A phenylalanine stood where a short strand of the target gave way to a helix, offering a binder both an aromatic ring and backbone hydrogen bonds. The target was a VRR-NUC domain-containing protein from Halobacteria, and its partner was an 84-residue minibinder. All structures and outcomes here came from computational prediction, and no binding was measured experimentally.

Target sequence: MPITTRYTVENWRTGEMAIRSIPDEVLSLSFEEVLEISFGRFRSVDLNPVELLFACTFLHNGWRVVRTPMNRNHPIAESNTVAIERATGVEDALFGSGVPDLFLWDTDGRHRFVEVKASEDSLNENQREWAETYDWELDIAQLAHADESLSDEEIMERNRLT

Starting binder: GFNMTLEELLKVMKEKGMNFDEDTHTLTLPISGKFTADEQISNLEEVKDLVEKMIDSGNPDVETLEKILVLVNVHITLVKLRKQ

The two are predicted to dock like this:
Amino acid sequence: MPITTRYTVENWRTGEMAIRSIPDEVLSLSFEEVLEISFGRFRSVDLNPVELLFACTFLHNGWRVVRTPMNRNHPIAESNTVAIERATGVEDALFGSGVPDLFLWDTDGRHRFVEVKASEDSLNENQREWAETYDWELDIAQLAHADESLSDEEIMERNRLT
Amino acid sequence: GFNMTLEELLKVMKEKGMNFDEDTHTLTLPISGKFTADEQISNLEEVKDLVEKMIDSGNPDVETLEKILVLVNVHITLVKLRKQ
């Protein structure tokens, strides 16, 4: 399968889209960084590869990144929930159909949810409903088609979801 | 019995251009261009096999070995996703 080298980030609220290169490689990771992203389950982590790629990309771009919690009662989910609750003030948005995959924040107090998509995927009904129900910042981060002959503009057209 | 020590594992990893920092629990891969993607995947899978055998044999450093295993699996996934 061809290797993808680009991705798009589309702001759901404005429809603005940027195209970027996937970093050449992630060379250095700490266990604590992976634990934070992986919802704290380091022994049995089966991370979705696309989620992992984007989480590491955003982390190295200066964001703090957590995976949104999948289970309200999991003990390690509490630390991720606390970070998101401090930013949003709403717990119930975190547990339900269509919750975006990642939550990002930085030291300037900016935050956003990010839905992660593989090449040529789209939002399902639950994800669209969540995006329409809540008004927090939401980006769609989507891998580009791997065909290197495609222009940036062609990639952006294929990936547009708004 | 399989009886490789953690110290011996870390030396094997360094020979493959990888460094695991025991204080920060950080795994660092060789710099870009030192190995092809296929070579790096092969090196990572060799380390993975050694770590799994060490854990299965009851190695006393199991907590550290489990961290190394997680990091090796993450890096295999990233290298495969980025290059094949």

In this first baseline, the binder's second strand paired with the target backbone at Leu27, Leu29 and that phenylalanine, Phe31. Its third helix lay across a hydrophobic surface running from target Phe31 to Pro49, Leu52 and Leu53.

## Mutant 1: position 27

L27F was predicted to be deleterious, and the baseline was kept. Leucine and phenylalanine at this binder strand position made the same backbone hydrogen bond to target Leu29. The ring added no packing against the target, and the contacts did not explain the setback.

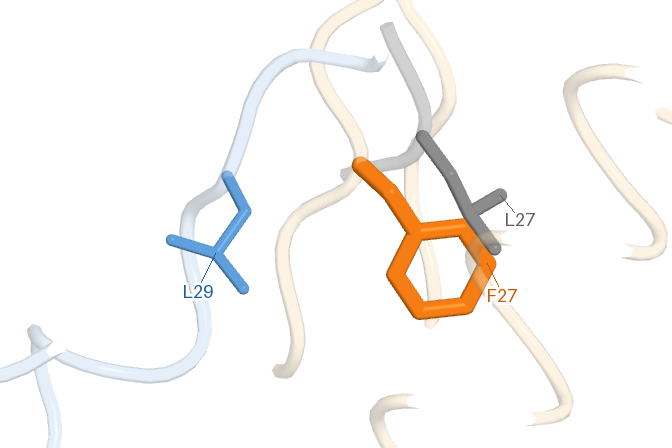
L27F beside target Leu29, with the old side chain gray, the new one orange and target residues blue. Dashes in these pictures mark polar contacts in a single prediction; a bond that most other predictions lack is treated as absent in the text.

## Mutant 2: position 78

With L78Q the modelled interface improved, giving a new baseline. Leucine in the binder helix had touched target Val26, Leu52 and Leu53, whereas glutamine kept only Leu53. However, binder Val74 now reached target Leu29, and binder Leu81 reached target Val50 and Leu143. The flexible, unbranched side chain may have let the helix settle more favorably.

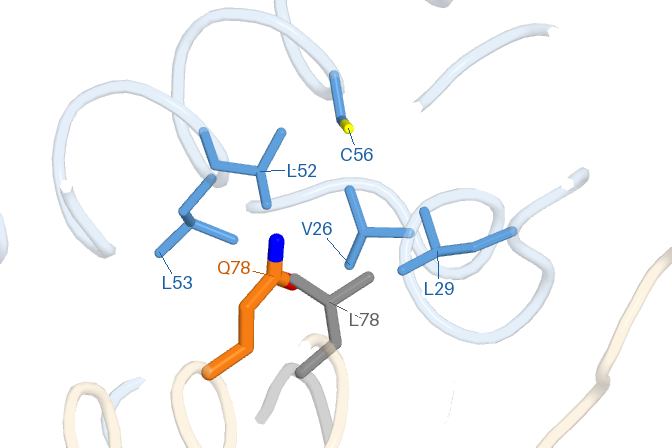
L78Q among target Val26, Leu29, Leu52 and Leu53.

## Mutant 3: positions 70 and 75

V70T+H75F was expected to help and was carried forward. In the binder helix, Thr70 preserved valine's packing against target Phe31 and Phe42. Phe75 covered target Leu27 and Leu29, as histidine had, and added Ser28. Binder Ile31 also gained a backbone hydrogen bond to target Glu25, although binder Leu71 and Val74 lost target Leu29. A nonpolar ring plausibly suited the two leucines, but neither mutation was tested alone.

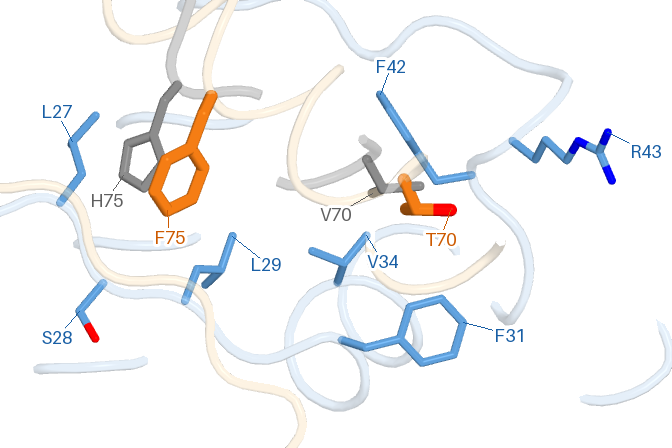
V70T+H75F near target Leu27, Ser28, Leu29, Phe31 and Phe42.

## Mutant 4: positions 78, 81 and 82

Q78H+L81Y+R82Y was predicted to be strongly deleterious and was discarded. In the baseline, binder Gln78 hydrogen-bonded to the backbone of target Pro49 and rested on Leu52 and Leu53. Binder Leu81 lay against target Pro49, Val50 and Leu53, while binder Arg82 only grazed the surface. The mutant could not be placed reliably. Three rings with polar groups may have overloaded this end of the helix.

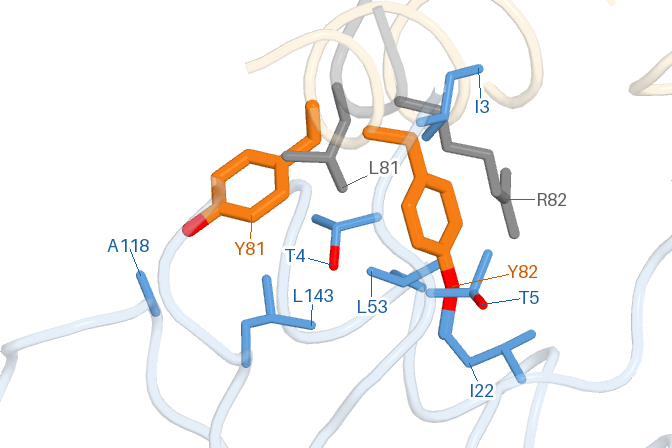
L81Y and R82Y near target Ile3, Ile22, Leu53 and Leu143.

## Mutant 5: positions 71 and 75

The modelled interface deteriorated sharply with L71F+F75Q, so the baseline stood. Binder Leu71 had packed against target Ser30 and Phe31, one helical turn from where Phe75 covered the target strand. No dependable binding geometry emerged. Replacing that ring with an amide was a plausible cause, though this pair could not separate the two mutations.

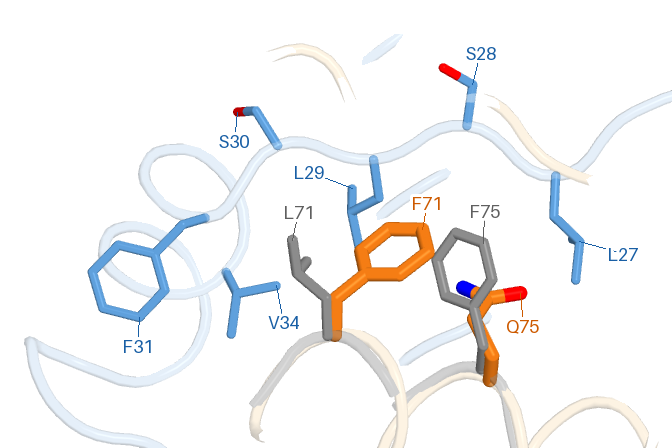
L71F+F75Q overlaid on the baseline pose, beside target Leu27 through Phe31.

## Mutant 6: position 75

F75E was expected to hurt severely and was dropped. This single mutation removed the binder's ring from target Leu27, Ser28 and Leu29, and left the binding mode uncertain. A carboxylate is costly to bury against leucines. Since histidine had also supported a complex, the position appeared to favor a flat ring over a flexible polar chain.

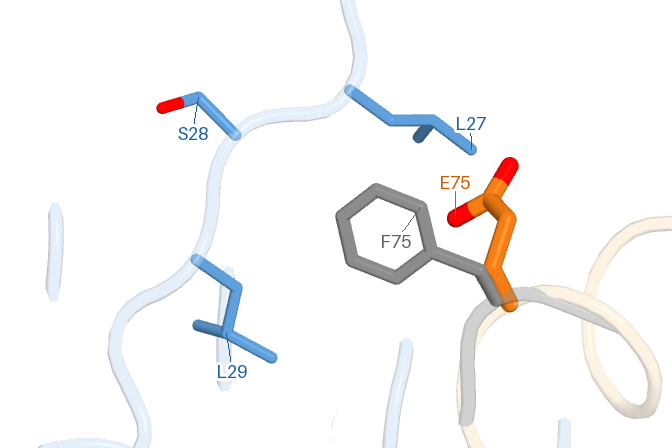
F75E overlaid on the baseline pose, facing target Leu27, Ser28 and Leu29.

## Mutant 7: positions 28, 31 and 32

T28K+I31L+S32K improved the modelled interface and became the baseline. On the binder strand, Lys28 gave up threonine's hydrogen bond to target Ser28 but still packed there. In the following loop, Leu31 retained isoleucine's contacts with target Asp24 through Leu27. Lys32 formed salt bridges with target Asp24 and Glu25, where serine had hardly made contact. Binder Arg82 also gained a hydrogen bond to the backbone of target Pro23. Charge complementarity was an attractive explanation, though no mutant isolated it.

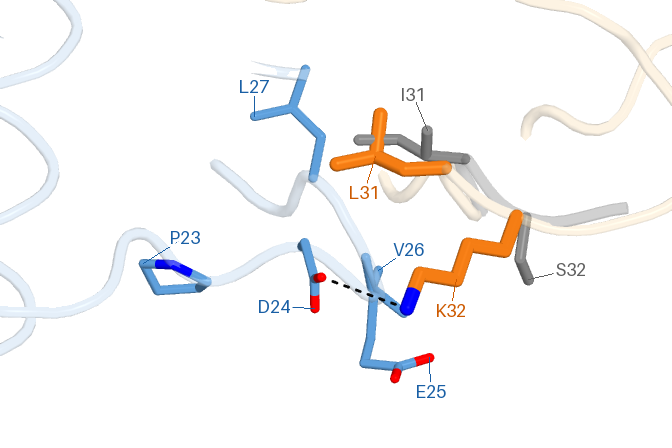
I31L and S32K alongside target Pro23 through Leu27.

## Mutant 8: positions 31, 67 and 81

For L31G+K67R+L81F, the prediction was strongly deleterious, and the baseline remained. The model found no convincing placement. Binder Lys67 had touched target Phe31, and binder Leu81 the patch around target Pro49. Glycine removed the side chain that binder Leu31 had laid along the target strand and may have loosened the loop, but blame could not be assigned to one mutation.

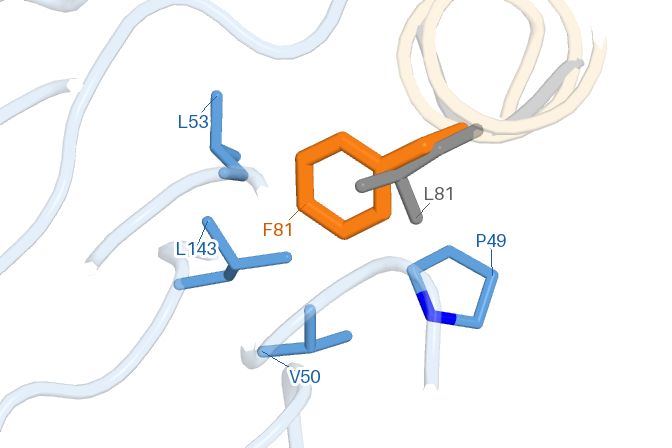
L81F overlaid on the baseline pose, near target Pro49, Val50, Leu53 and Leu143.

## Mutant 9: position 29

L29I was predicted to be neutral and was not adopted. The binder strand kept its backbone hydrogen bond to target Leu27, although binder Gln78 lost contact with that residue. Because position 29 engaged the target through its main chain, a similar aliphatic side chain presumably mattered little.

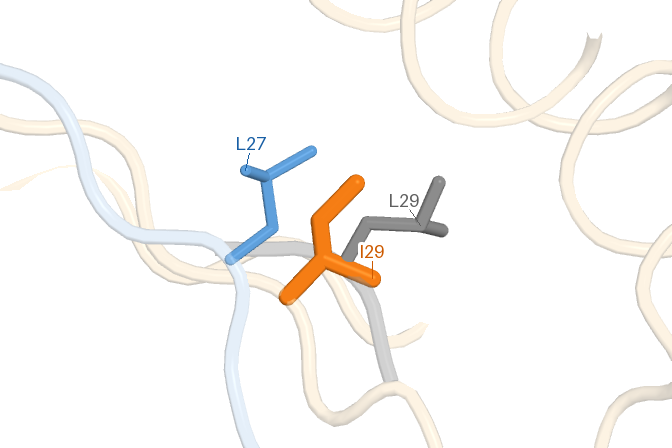
L29I opposite target Leu27.

## Mutant 10: position 82

R82L made the modelled interface deteriorate and was set aside. Arginine, near the binder's helix end, had hydrogen-bonded to the backbone of target Pro23. Leucine instead packed against target Leu53 and made a main-chain hydrogen bond to target Thr4. Binder Lys32 also lost its salt bridge to target Glu25. The new contacts apparently did not compensate for arginine's long polar reach.

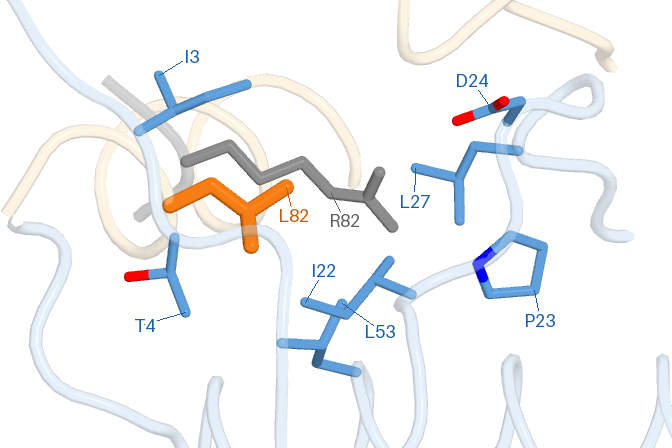
R82L among target Thr4, Pro23, Asp24 and Leu53.

## Mutant 11: position 30

P30N left the modelled interface essentially unchanged, and proline was retained. Both residues on the binder strand merely brushed target Glu25. Binder Lys28 gained contact with target Val26, while binder Lys32 lost its salt bridge to target Glu25, suggesting that this particular ion pair was dispensable.

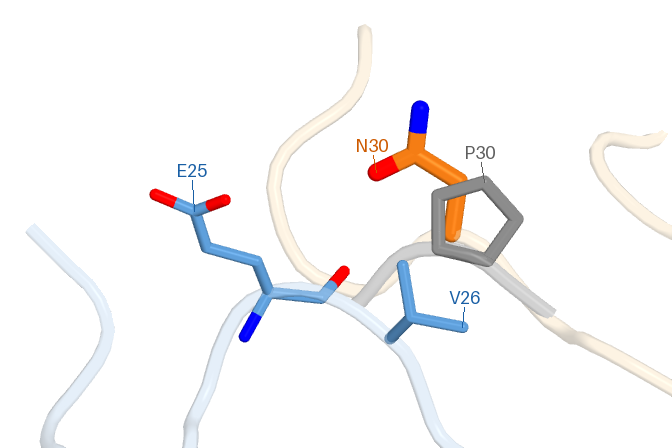
P30N near target Glu25 and Val26.

## Mutant 12: positions 29 and 81

L29I+L81F was predicted to be beneficial, and both mutations entered the baseline. Binder Ile29 maintained the backbone pairing with target Leu27. Binder Phe81 kept leucine's contacts with target Pro49, Val50 and Leu53 and extended to Ile3 and Leu143. As L29I alone had been neutral, the gain probably came from the larger ring filling this hydrophobic patch. That also shifted suspicion in mutant 8 toward L31G or K67R.

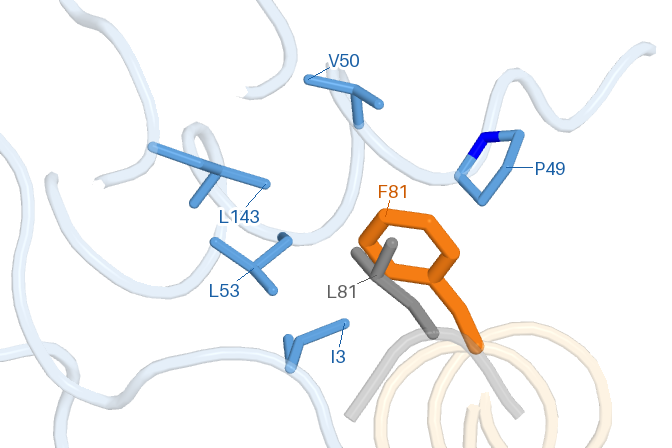
L81F among target Ile3, Pro49, Val50, Leu53 and Leu143.

## Mutant 13: position 71

L71F was expected neither to help nor to hurt, so leucine stayed. The ring in the binder helix added target Ser30 and Val34 to the existing contacts with Leu29 and Phe31, while binder Phe75 lost target Ser28. Broader packing thus brought no predicted advantage. This tolerance pointed to F75Q as the likelier liability in mutant 5.

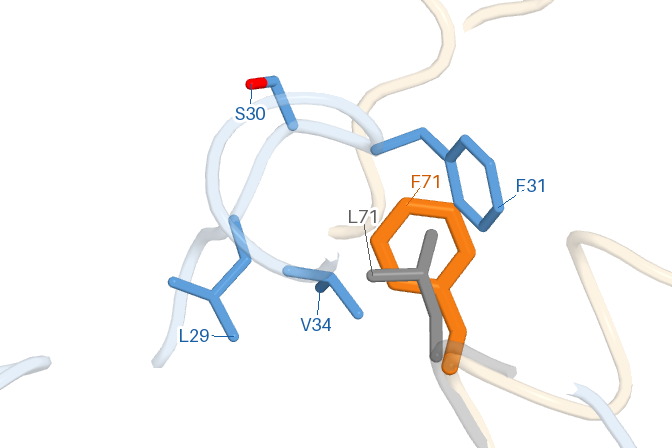
L71F beside target Leu29, Ser30, Phe31 and Val34.

## Mutant 14: positions 32, 67 and 75

Under K32R+K67L+F75Q the modelled interface deteriorated greatly, and the mutant was rejected. The binder adopted a different pose. Its Arg32 found no stable partner, whereas lysine had paired with target Asp24. Binder position 67 moved from target Phe31 to Arg6 and Ile19, and position 75 left the target strand for Met17. The result fitted a need for the ring at 75, although the other mutations may have contributed.

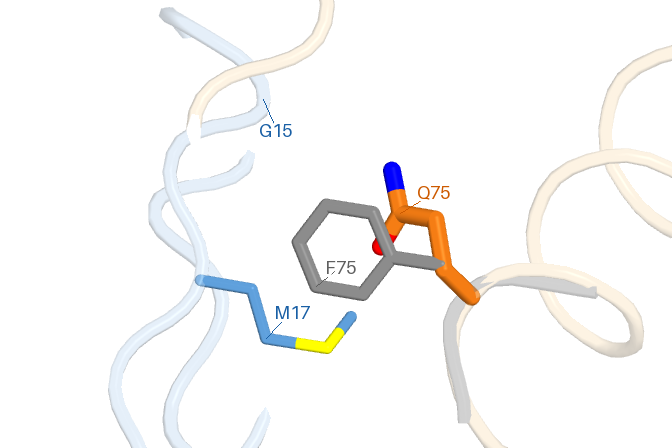
F75Q near target Gly15 and Met17, with the baseline binder superposed on the mutant's pose.

## Mutant 15: positions 67, 81 and 83

K67W+F81I+K83F was expected to hurt badly and was not kept. Its placement could not be predicted with confidence. Isoleucine removed the binder ring spanning target Ile3 to Leu143, tryptophan added bulk beside target Phe31, and phenylalanine replaced a lysine that had only skimmed target Pro2. Since leucine had been workable at 81, losing the ring alone seemed an incomplete explanation.

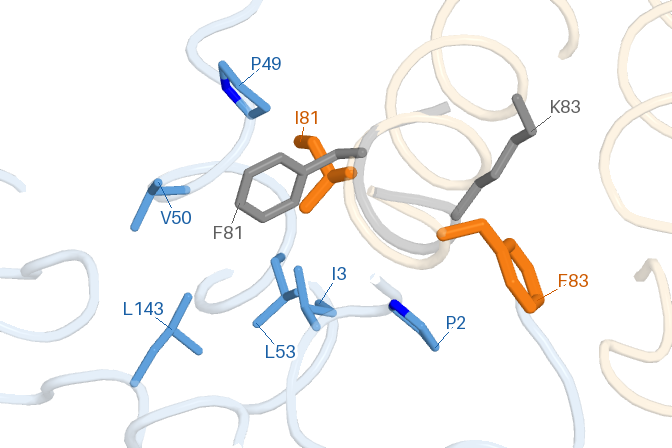
F81I and K83F overlaid on the baseline pose, near target Pro2, Ile3, Pro49 and Leu143.

## What the predictions favored

The best design was mutant 12, carrying T28K+L29I+I31L+S32K+V70T+H75F+L78Q+L81F. Its interface was modelled confidently and was predicted to be far better than the starting one.

Final binder: GFNMTLEELLKVMKEKGMNFDEDTHTLKIPLKGKFTADEQISNLEEVKDLVEKMIDSGNPDVETLEKILTLVNVFITQVKFRKQ

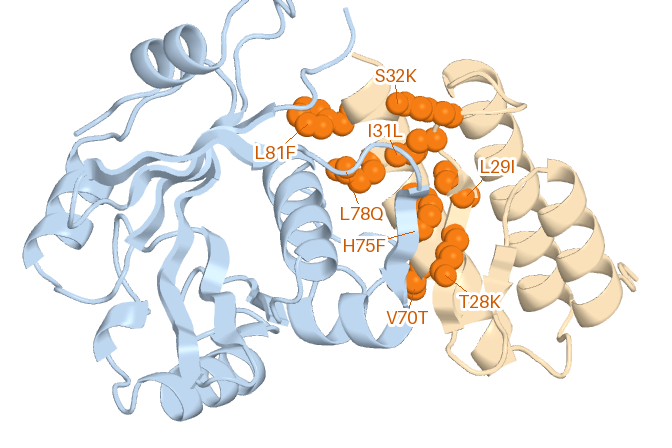
The final complex, with the target pale blue, the binder pale orange and side chains differing from the start as orange spheres.

The predictions favored a binder that paired with the target strand and covered the adjoining hydrophobic surface. Binder positions 25, 27, 29 and 31 supplied the backbone hydrogen bonds, with aliphatic side chains suiting the latter three. Along the helix, the preferred residues were phenylalanine at 75 over target Leu27 and Leu29, and phenylalanine at 81 between target Ile3, Pro49 and Leu143. Position 71 accepted leucine or phenylalanine against target Phe31.

Polar groups were favored where they found partners: binder Gln78 and Arg82 at the backbones of target Pro49 and Pro23, and binder Lys32 at target Asp24. The clearest changes to avoid were glutamate at 75, and probably glutamine there, along with phenylalanine at 27 and leucine at 82. Glycine at 31, replacements for Lys67 and crowded rings at the helix end remained suspect, having fared poorly but only in combinations.